# Shaping a minibinder for a Chitinophaga receiver domain

A valine on a helix of the target sits at the centre of this site, ringed by the binder's hydrophobic side chains, with charged residues farther out. The target is a response regulator receiver domain-containing protein from Chitinophaga, possibly just one domain of it, and the binder has 67 residues and three helices.

Target sequence: MDPALYSGRFQQISSKNVLVIDSDVVFGQAFKSALERVHFSVNLQQDADSALQLLHHHNYDLIILDSFWDPTSVEELVASIRNRCSAPIIVYATAGIGEIANKCRKAGAAAYLVKNSKDIPSLLVKIIALTSTQVEHRV

Starting binder: SREELREQIYDMFEVLDEFGEADVFRSEEGQAYLRELLADDEDADEIIEMIKEQSDKFFEERERRAQ

The two are predicted to dock like this:
């Protein structure tokens, strides 16, 4: 048993940077806190313009669009984000149909999730899955 | 690493428990939903196995603390 070796290695916890775009401040802050408890570093922005400005200067491992978005305009926002970075994008919407979800995927979204009775569990699992794959591909 | 991923998934269950959702993936419906949710993910089978493993660990530890 080598406590010094294990102590040094176990103290280093890998942290992924997540950008959350959510106009609902109360929900957004609660979601940020939940993500931080599962070892994410979270930047929460209330509007798309401020988030797009951050992408000029900051790298993120994942981007989440989390609020009431007009389904017809969400595709354009996904494309704008994709034009600025290569990070996976999750769209977490209150409503949607398969055509809109397909358009978001074509624009660059890695996932399109519709809010339902399993909202938080589904979102957390998908976030973990998408960032675990990215970790394997980062050297 | 896989060890870091297992720890992350375990801590997810602690978060879900605060929302009353820690058991959401233990049912047949919950498992079917996981398969659908991760259908396009490269490592889906491995992640689903880890979720089951850490869910079982989480509930075993919760039962021990209740004794």
């Amino acid at each position: 048993m080598d406590p010094a070796l294990y102590s040094g290695r176990f103290q280093q916890i890998s942290s992924k940077n997540v950008l959350v775009i959510d106009s609902d401040v109360v929900f957004g802050q609660a979601f940020k806190s939940a993500l931080e408890r599962v070892h994410f570093s979270v930047n929460l922005q209330q509007d798309a313009d401020s988030a797009l400005q951050l992408l000029h200067h900051h790298n993120y491992d994942l981007i989440i669009l989390d609020s009431f978005w007009d389904p017809t305009s969400v595709e354009e926002l996904v494309a704008s984000i994709r034009n600025r970075c290569s990070a996976p994008i999750i769209v977490y919407a209150t409503a949607g149909i398969g055509e809109i979800a397909n358009k978001c995927r074509k624009a660059g979204a890695a996932a399109y999730l519709v809010k339902n009775s399993k909202d938080i569990p589904s979102l957390l699992v998908k976030i973990i899955a998408l960032t675990s794959t990215q970790v394997e591909h980062r050297v | 690493s896989r060890e870091e991923l297992r720890e992350q998934i375990y801590d997810m269950f602690e978060v879900l428990d605060e929302f009353g959702e820690a058991d959401v993936f233990r049912s047949e419906e919950g498992q079917a939903y996981l398969r659908e949710l991760l259908a396009d993910d490269e490592d889906a089978d491995e992640i689903i196995e880890m979720i089951k493993e850490q869910s079982d660990k989480f509930f075993e530890e919760r039962e021990r603390r209740a004794q």

Every structure and outcome here is computed, so each is a model's estimate of binding and not a measurement. Each trial alters the parent sequence, meaning the best design so far. Residues belong to the binder unless marked as the target's.

## Trial 1

Q: In helix 1, Leu16 rests on target Ile120 and Pro121, Glu18 pairs with target Arg37, and Phe19 touches target Ile120. What comes of histidine in place of Leu16, asparagine in place of Glu18 and valine in place of Phe19?

A: The predicted effect is strongly negative, and no reliable binding pose emerges. Losing hydrophobic cover and a salt bridge together is probably too much.

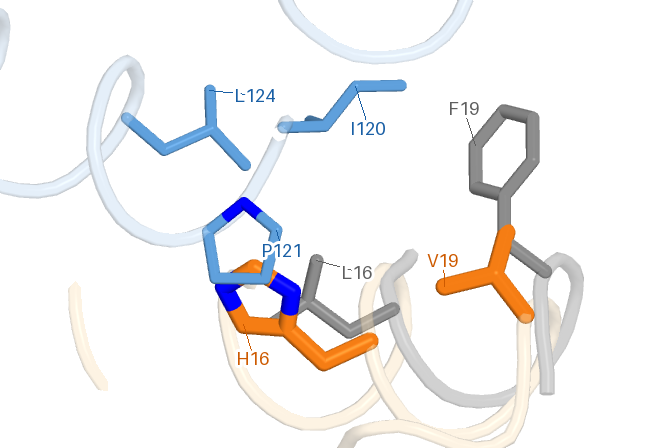
Histidine in place of Leu16 and valine in place of Phe19, with old side chains gray, new ones orange, and target Ile120, Pro121 and Leu124 blue. Here and below, any dashes link polar atoms that lie close in one sampled model; the description keeps to bonds found in a majority of the models.

## Trial 2

Q: Glu4 grazes target Gln12, Leu37 lies against target Ser122 and Val125, and Asp41 pairs with target Lys126. What about tryptophan in place of Glu4, alanine in place of Leu37 and serine in place of Asp41?

A: The predicted effect is negative. Trp4 reaches target His39, but Ala37 keeps only the backbone hydrogen bond to target Lys126, and the salt bridge disappears. The losses along helix 2 and its loop seem to outweigh the gain.

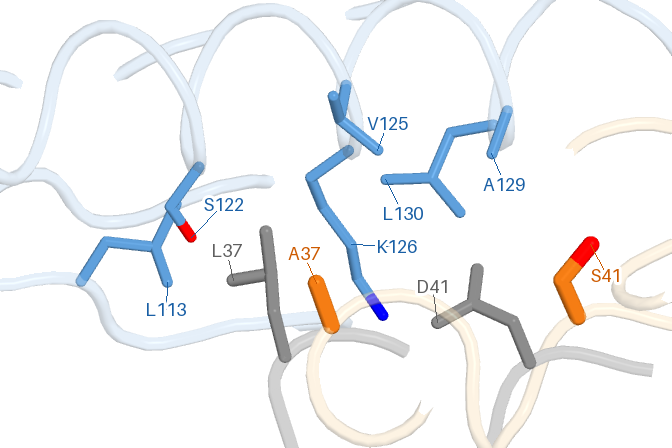
Alanine in place of Leu37 and serine in place of Asp41, near target Ser122, Val125, Lys126 and Ala129.

## Trial 3

Q: Val15 meets target Ala34 and Arg37, while Leu37 covers target Val125. Does the interface accept aspartate in place of Val15 and asparagine in place of Leu37?

A: No, the predicted effect is strongly negative, and the binder cannot be placed with confidence. Polar groups are costly to bury, which may unsettle both patches.

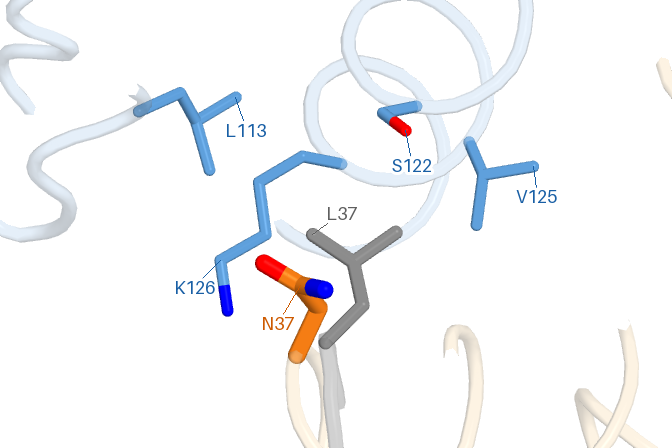
Asparagine in place of Leu37, overlaid on the parent's pose beside target Ser122, Val125 and Lys126.

## Trial 4

Q: Asp11 hydrogen-bonds to target His39, and Val15 leans on target Arg37. What follows from arginine in place of Asp11 and glutamate in place of Val15?

A: A strongly negative predicted effect follows, with no dependable pose. Although glutamate could pair with the target's arginine, position 15 may need nonpolar contact instead; Arg11 could also be responsible.

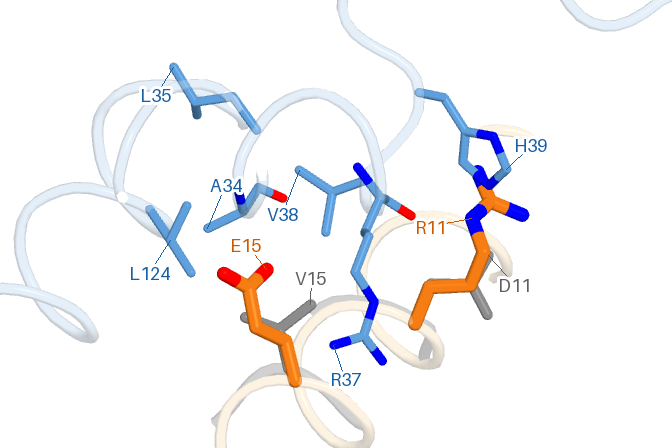
Glutamate in place of Val15 and arginine in place of Asp11, overlaid on the parent's pose near target Ala34, Arg37 and His39.

## Trial 5

Q: Phe19 touches target Ile120, and Glu21, in the following loop, touches target Pro121. How do leucine in place of Phe19 and glutamine in place of Glu21 fare?

A: The predicted effect is positive, and this becomes the parent sequence. Both contacts persist, and Gln21 adds a hydrogen bond to the backbone of target Ser117. An amide can donate a hydrogen bond where a carboxylate cannot, a plausible advantage, though leucine may contribute.

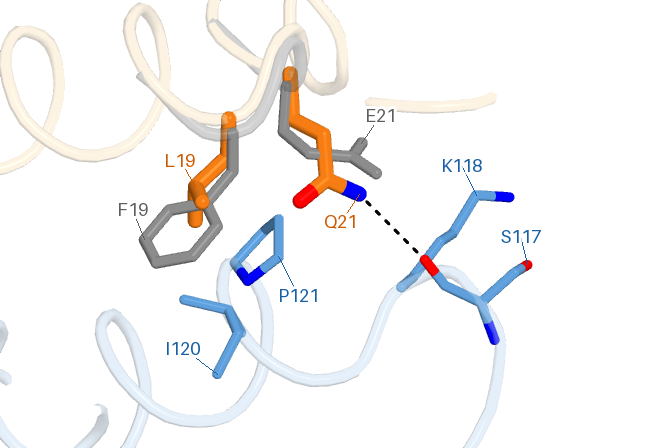
Glutamine in place of Glu21 and leucine in place of Phe19, with target Ser117, Ile120 and Pro121.

## Trial 6

Q: Val24 contacts target Lys118 and Pro121, Asp43 grazes target Thr133, and Lys52 has no lasting target contact. What happens with alanine in place of Val24, asparagine in place of Asp43 and leucine in place of Lys52?

A: All three join the parent sequence, as the predicted effect is positive. Ala24 retains only target Pro121, and the other two gain no partners. Elsewhere, Ile9 now meets target Ile128 and Leu16 meets target Leu124, so helix 1 may seat better.

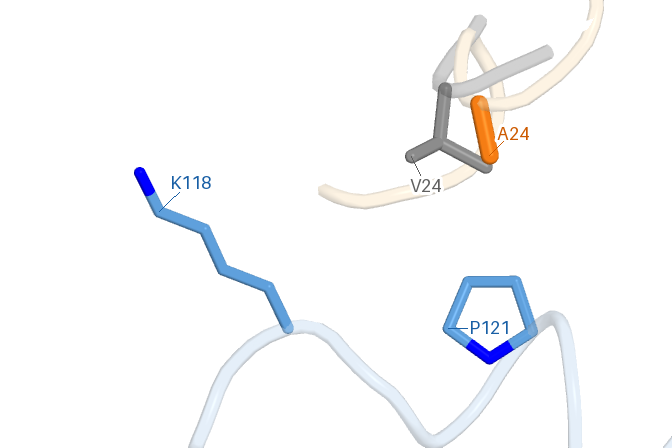
Alanine in place of Val24, beside target Lys118 and Pro121.

## Trial 7

Q: Along helix 2, Tyr33 touches target Ser122, Leu37 spans target Ser122, Val125 and Lys126, and Leu38 meets target Val125. What of threonine in place of Tyr33, tryptophan in place of Leu37 and aspartate in place of Leu38?

A: Their predicted effect is negative. Trp37 reaches target Val125 and Ala129, but Asp38 and Leu34 leave that valine, and Asp41 loses its salt bridge. One large ring apparently cannot replace a fitted row of leucines.

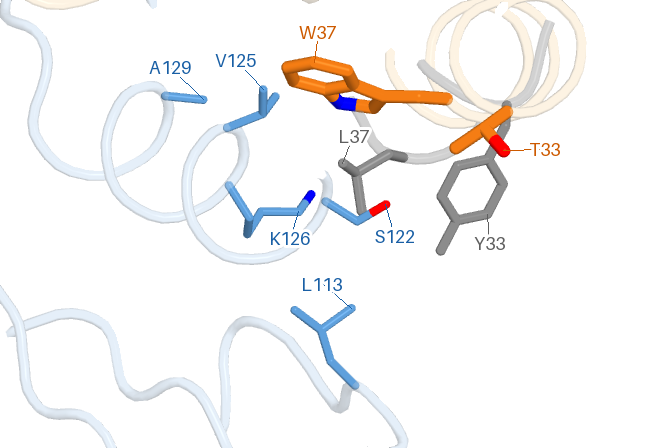
Tryptophan in place of Leu37 and threonine in place of Tyr33, with target Ser122, Val125 and Ala129.

## Trial 8

Q: Glu4, Leu19 and Leu34 touch target Gln12, Ile120 and Val125, respectively. What results from phenylalanine in place of Glu4, proline in place of Leu19 and phenylalanine in place of Leu34?

A: The predicted effect is negative. Phe4 finds target His39 and Phe34 adds target Pro121, but Pro19 leaves the target and Gln21 loses its hydrogen bond. Proline may distort the end of helix 1.

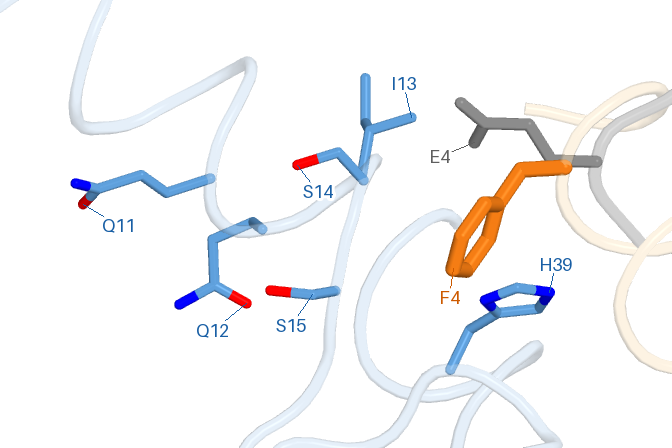
Phenylalanine in place of Glu4, near target Gln12 and His39.

## Trial 9

Q: Gln8 hydrogen-bonds to the backbone of target Val38, Glu18 pairs with target Arg37, and Leu37 covers target Val125. How about arginine in place of Gln8, aspartate in place of Glu18 and proline in place of Leu37?

A: Here the predicted effect is strongly negative. Arg8 gains hydrogen bonds to the target's backbone and Asp18 keeps the salt bridge, yet Pro37 touches only target Lys126, and Leu16 loses target Ile120 and Leu124. Extra polar bonds seem unable to repay the lost hydrophobic contact.

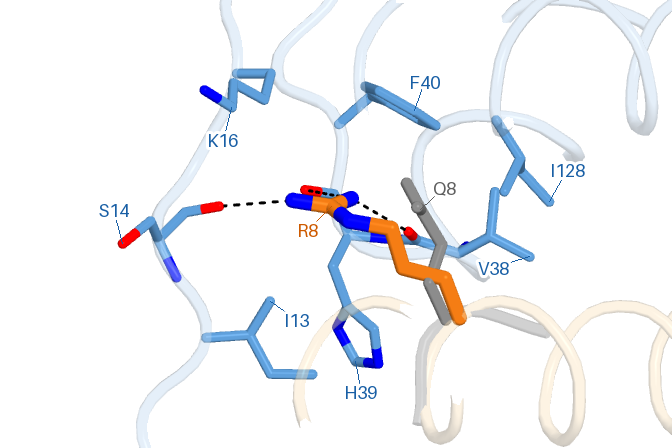
Arginine in place of Gln8, with the parent overlaid on the new pose, near target Ser14, Val38 and His39.

## Trial 10

Q: Ser1 has no regular target partner, Asp11 bonds to target His39, and Leu37 spans target Ser122, Val125 and Lys126. What do leucine in place of Ser1, glutamate in place of Asp11 and isoleucine in place of Leu37 bring?

A: They bring a strongly negative predicted effect. Leu1 reaches target Val135, but Glu11 loses the hydrogen bond and Ile37 misses target Val125. Length and branching probably matter even when the chemistry is conserved.

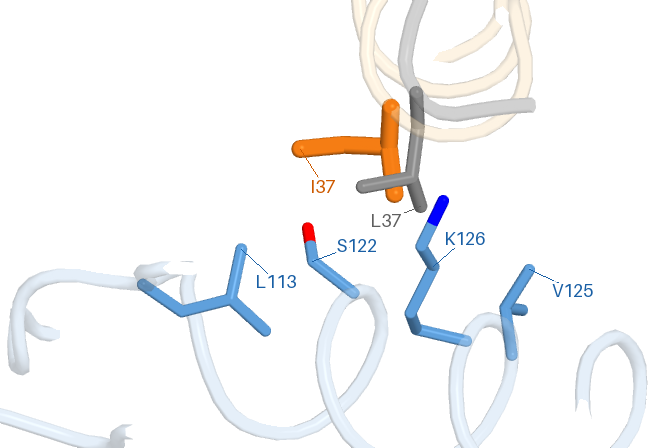
Isoleucine in place of Leu37, with target Ser122, Val125 and Lys126.

## Trial 11

Q: Glu4 touches target Gln12, Met12 nestles among target Leu124, Val125 and Ile128, and Glu18 pairs with target Arg37. What happens with alanine in place of Glu4, tryptophan in place of Met12 and aspartate in place of Glu18?

A: The predicted effect is negative, and by a wide margin. Ala4 meets target Phe10, and the salt bridge survives. Trp12 leaves target Val125 and extends to target Val38 and Phe40, possibly crowding Gln8, which no longer lies against target Val38 and Ile128.

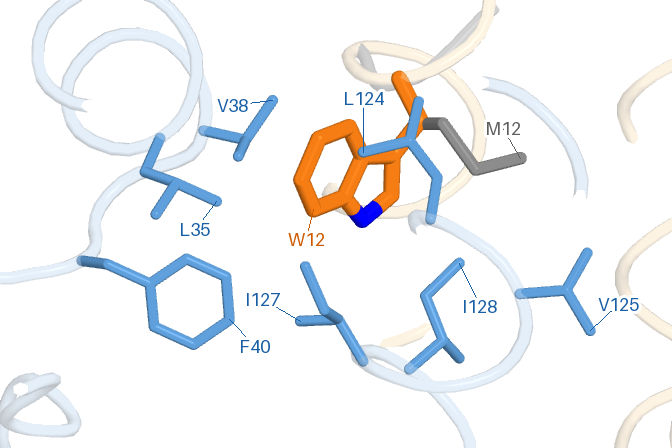
Tryptophan in place of Met12, among target Val38, Phe40, Leu124 and Ile128.

## Trial 12

Q: Tyr33 rests on target Ser122, Asn43 grazes target Thr133, and Ile47 in helix 3 touches target Ala129. What about lysine in place of Tyr33, aspartate in place of Asn43 and leucine in place of Ile47?

A: The predicted effect is positive, giving a new parent sequence. Lys33 forms a salt bridge with target Asp119, and Gln21 adds hydrogen bonds to the backbone of target Asp119 and Ile120. Since Leu47 keeps the same partner and Asp43 has none, this polar network is the likeliest explanation.

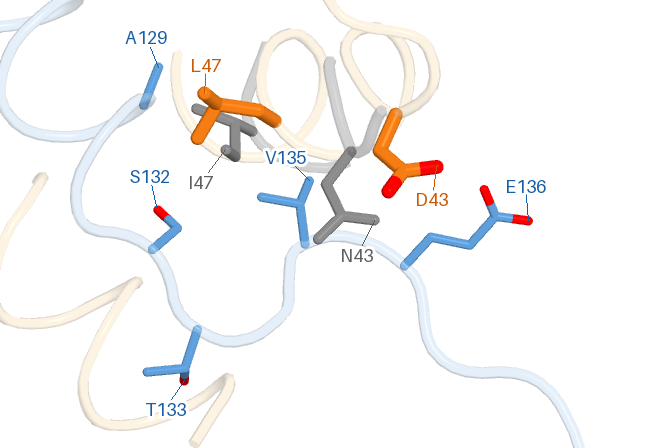
Leucine in place of Ile47 and aspartate in place of Asn43, near target Ala129, Thr133 and Glu136.

## Trial 13

Q: Leu5 brushes target Ile128 and Ser132, Leu34 meets target Val125, and Asp43 is free of the target. What comes of valine in place of Leu5, proline in place of Leu34 and glutamate in place of Asp43?

A: This set has a negative predicted effect. Val5 finds target Val135, but Pro34 loses contact and Gln8 slips off target Phe40 and Ile128. Proline lacks a backbone amide hydrogen and probably disturbs helix 2.

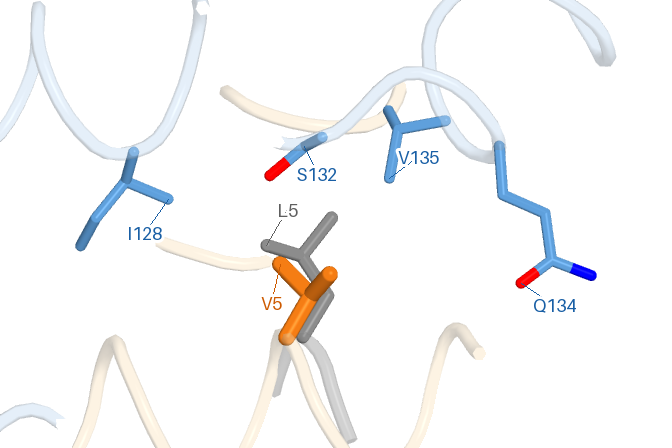
Valine in place of Leu5, with target Ile128, Ser132 and Val135.

## Trial 14

Q: Leu5 skims target Ile128, Val15 leans on target Arg37, and Leu34 touches target Val125. How do phenylalanine in place of Leu5, serine in place of Val15 and phenylalanine in place of Leu34 fare?

A: The predicted effect is negative. Both rings add contacts, Phe5 reaching target Phe10 and Gln11. However, Ser15 makes only glancing contact and Gln8 loses target Phe40 and Ile128, suggesting that gains at the edge do not offset a looser centre.

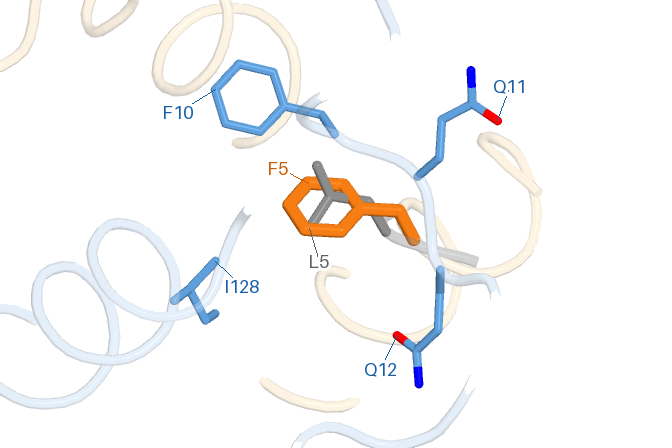
Phenylalanine in place of Leu5, with the parent overlaid on the new pose, near target Phe10, Gln11 and Ile128.

## Trial 15

Q: Gln8 bonds to the backbone of target Val38 beside target Phe40 and Ile128, while Asp43 has no target partner. What follows from leucine in place of Gln8 and lysine in place of Asp43?

A: The predicted effect is strongly negative, leaving no trustworthy pose. Leucine's side chain cannot hydrogen-bond, which is the likelier cause, given how little position 43 touches.

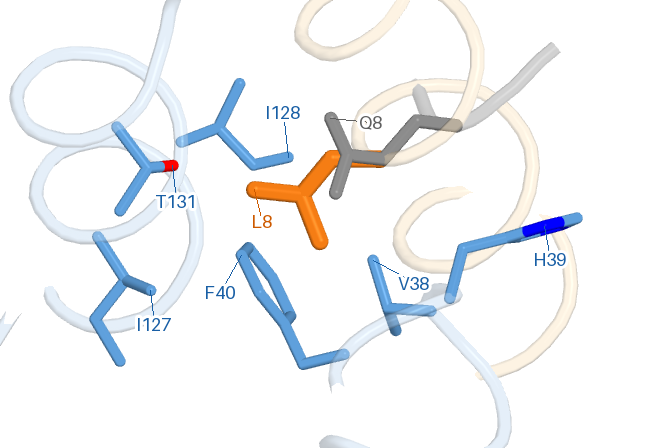
Leucine in place of Gln8, overlaid on the parent's pose beside target Val38, Phe40 and Ile128.

## Trial 16

Q: Gln8 bonds to target Val38, Leu16 covers target Ile120, Pro121 and Leu124, and Glu18 pairs with target Arg37. What of valine in place of Gln8, tyrosine in place of Leu16 and glutamine in place of Glu18?

A: Together they have a strongly negative predicted effect. Tyr16 bonds to the backbone of target Pro121, but position 8's hydrogen bond and position 18's salt bridge vanish. Gln21 also loses its bonds to target Asp119 and Ile120, perhaps displaced by the tyrosine.

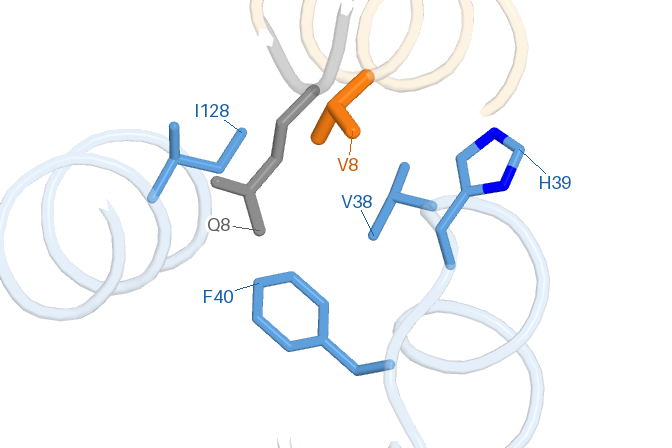
Valine in place of Gln8, with target Val38, His39, Phe40 and Ile128.

## Trial 17

Q: Glu14 grazes target Arg37, and Phe25 lies on target Pro121 and Val125. What happens with methionine in place of Glu14 and leucine in place of Phe25?

A: The predicted effect is about neutral, so the parent sequence stands. Met14 remains peripheral and Leu25 keeps only target Pro121, suggesting that the ring's reach to the valine is dispensable.

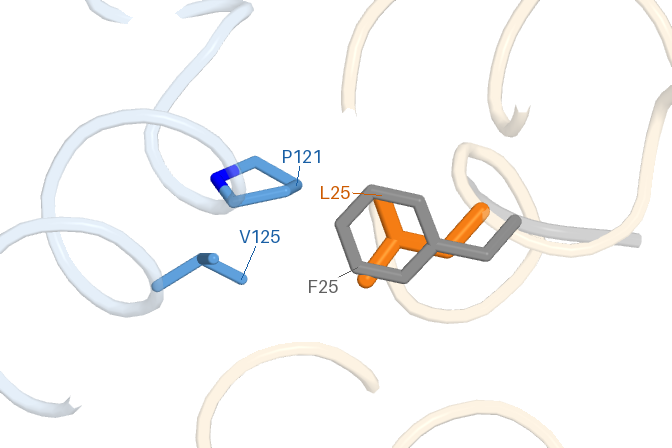
Leucine in place of Phe25, beside target Pro121 and Val125.

## Trial 18

Q: Glu14 only brushes target Arg37, and Glu46 has no lasting target contact. What results from lysine in place of Glu14 and arginine in place of Glu46?

A: The predicted effect is negligible, and neither substitution is kept. Neither residue gains a partner, which probably explains why reversing their charges is tolerated.

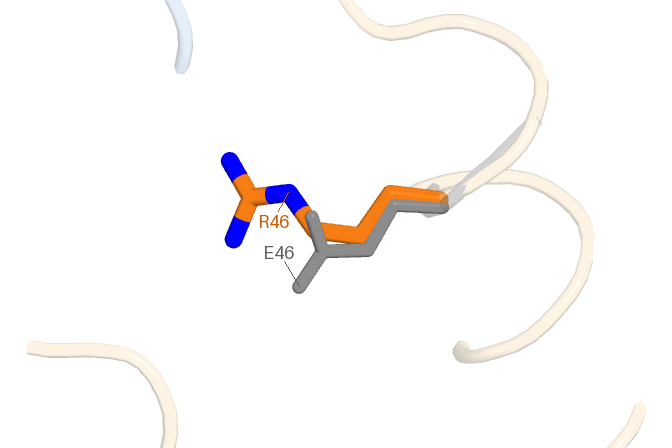
Arginine in place of Glu46, with the parent overlaid on the new pose and no target residue near enough to draw.

## Trial 19

Q: Asp41 now only grazes target Ala129, and Asp43 stays clear of the target. How about threonine in place of Asp41 and glycine in place of Asp43?

A: The parent sequence stays, as the predicted effect is roughly neutral. Thr41 skims target Lys126, Ala129 and Thr133, and Gly43 finds no partner, so this loop appears to contribute little.

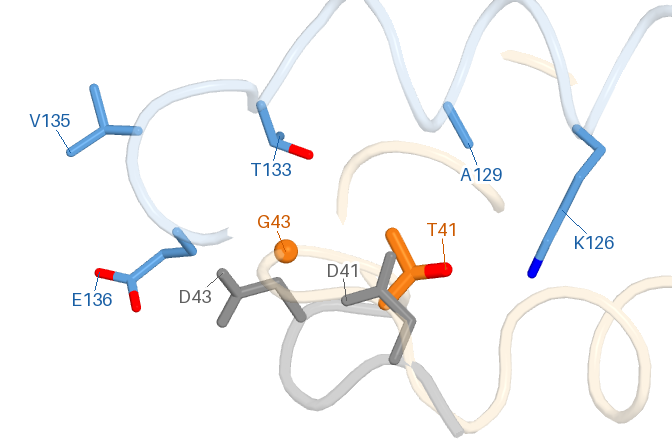
Threonine in place of Asp41 and glycine in place of Asp43, near target Lys126, Ala129 and Thr133.

## What this target wants from a binder

The best design comes from trial 12, with a confidently modelled interface and far better predicted binding than the start. It carries the new residues Leu19, Gln21, Ala24, Lys33, Leu47 and Leu52.

Final binder: SREELREQIYDMFEVLDELGQADAFRSEEGQAKLRELLADDEDADELIEMILEQSDKFFEERERRAQ

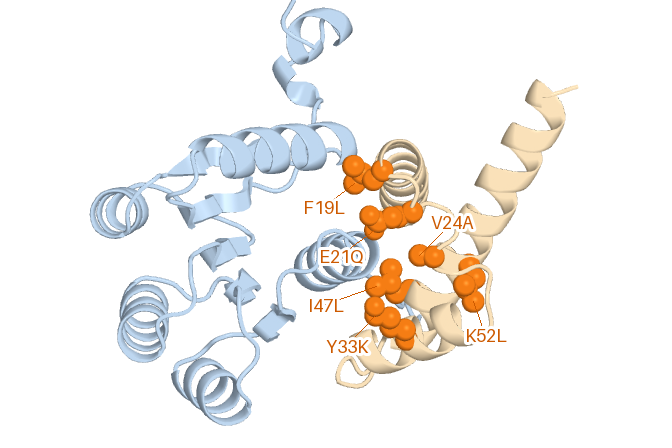
The final complex, with the target pale blue, the binder pale orange and side chains that differ from the start as orange spheres.

The predictions favor medium-sized hydrophobic side chains along the target helix running from Ile120 to Ala129. Met12, Leu16 and Leu19 approach it from helix 1, while Leu34, Leu37, Leu38 and Ile51 close around target Val125. Nearby, nonpolar Val15 rests against target Arg37.

Around that core, they favor well-placed polar groups: Gln8 for the backbone of target Val38, Gln21 for the backbone of target Ser117, Asp119 and Ile120, and Asp11 for target His39. Glu18 and Lys33 supply opposite charges for target Arg37 and Asp119. Positions 14, 41, 43 and 46 appear tolerant, and position 25 accepts leucine.

The predictions disfavor designs with proline in the contacting helices, large rings at 12 or 16, polar residues at 15, or replacements for Gln8 or Leu37. Because substitutions always come in groups here, each of these preferences is an inference. Across the trials, new contacts go with better predicted binding only when the central packing and its hydrogen bonds survive.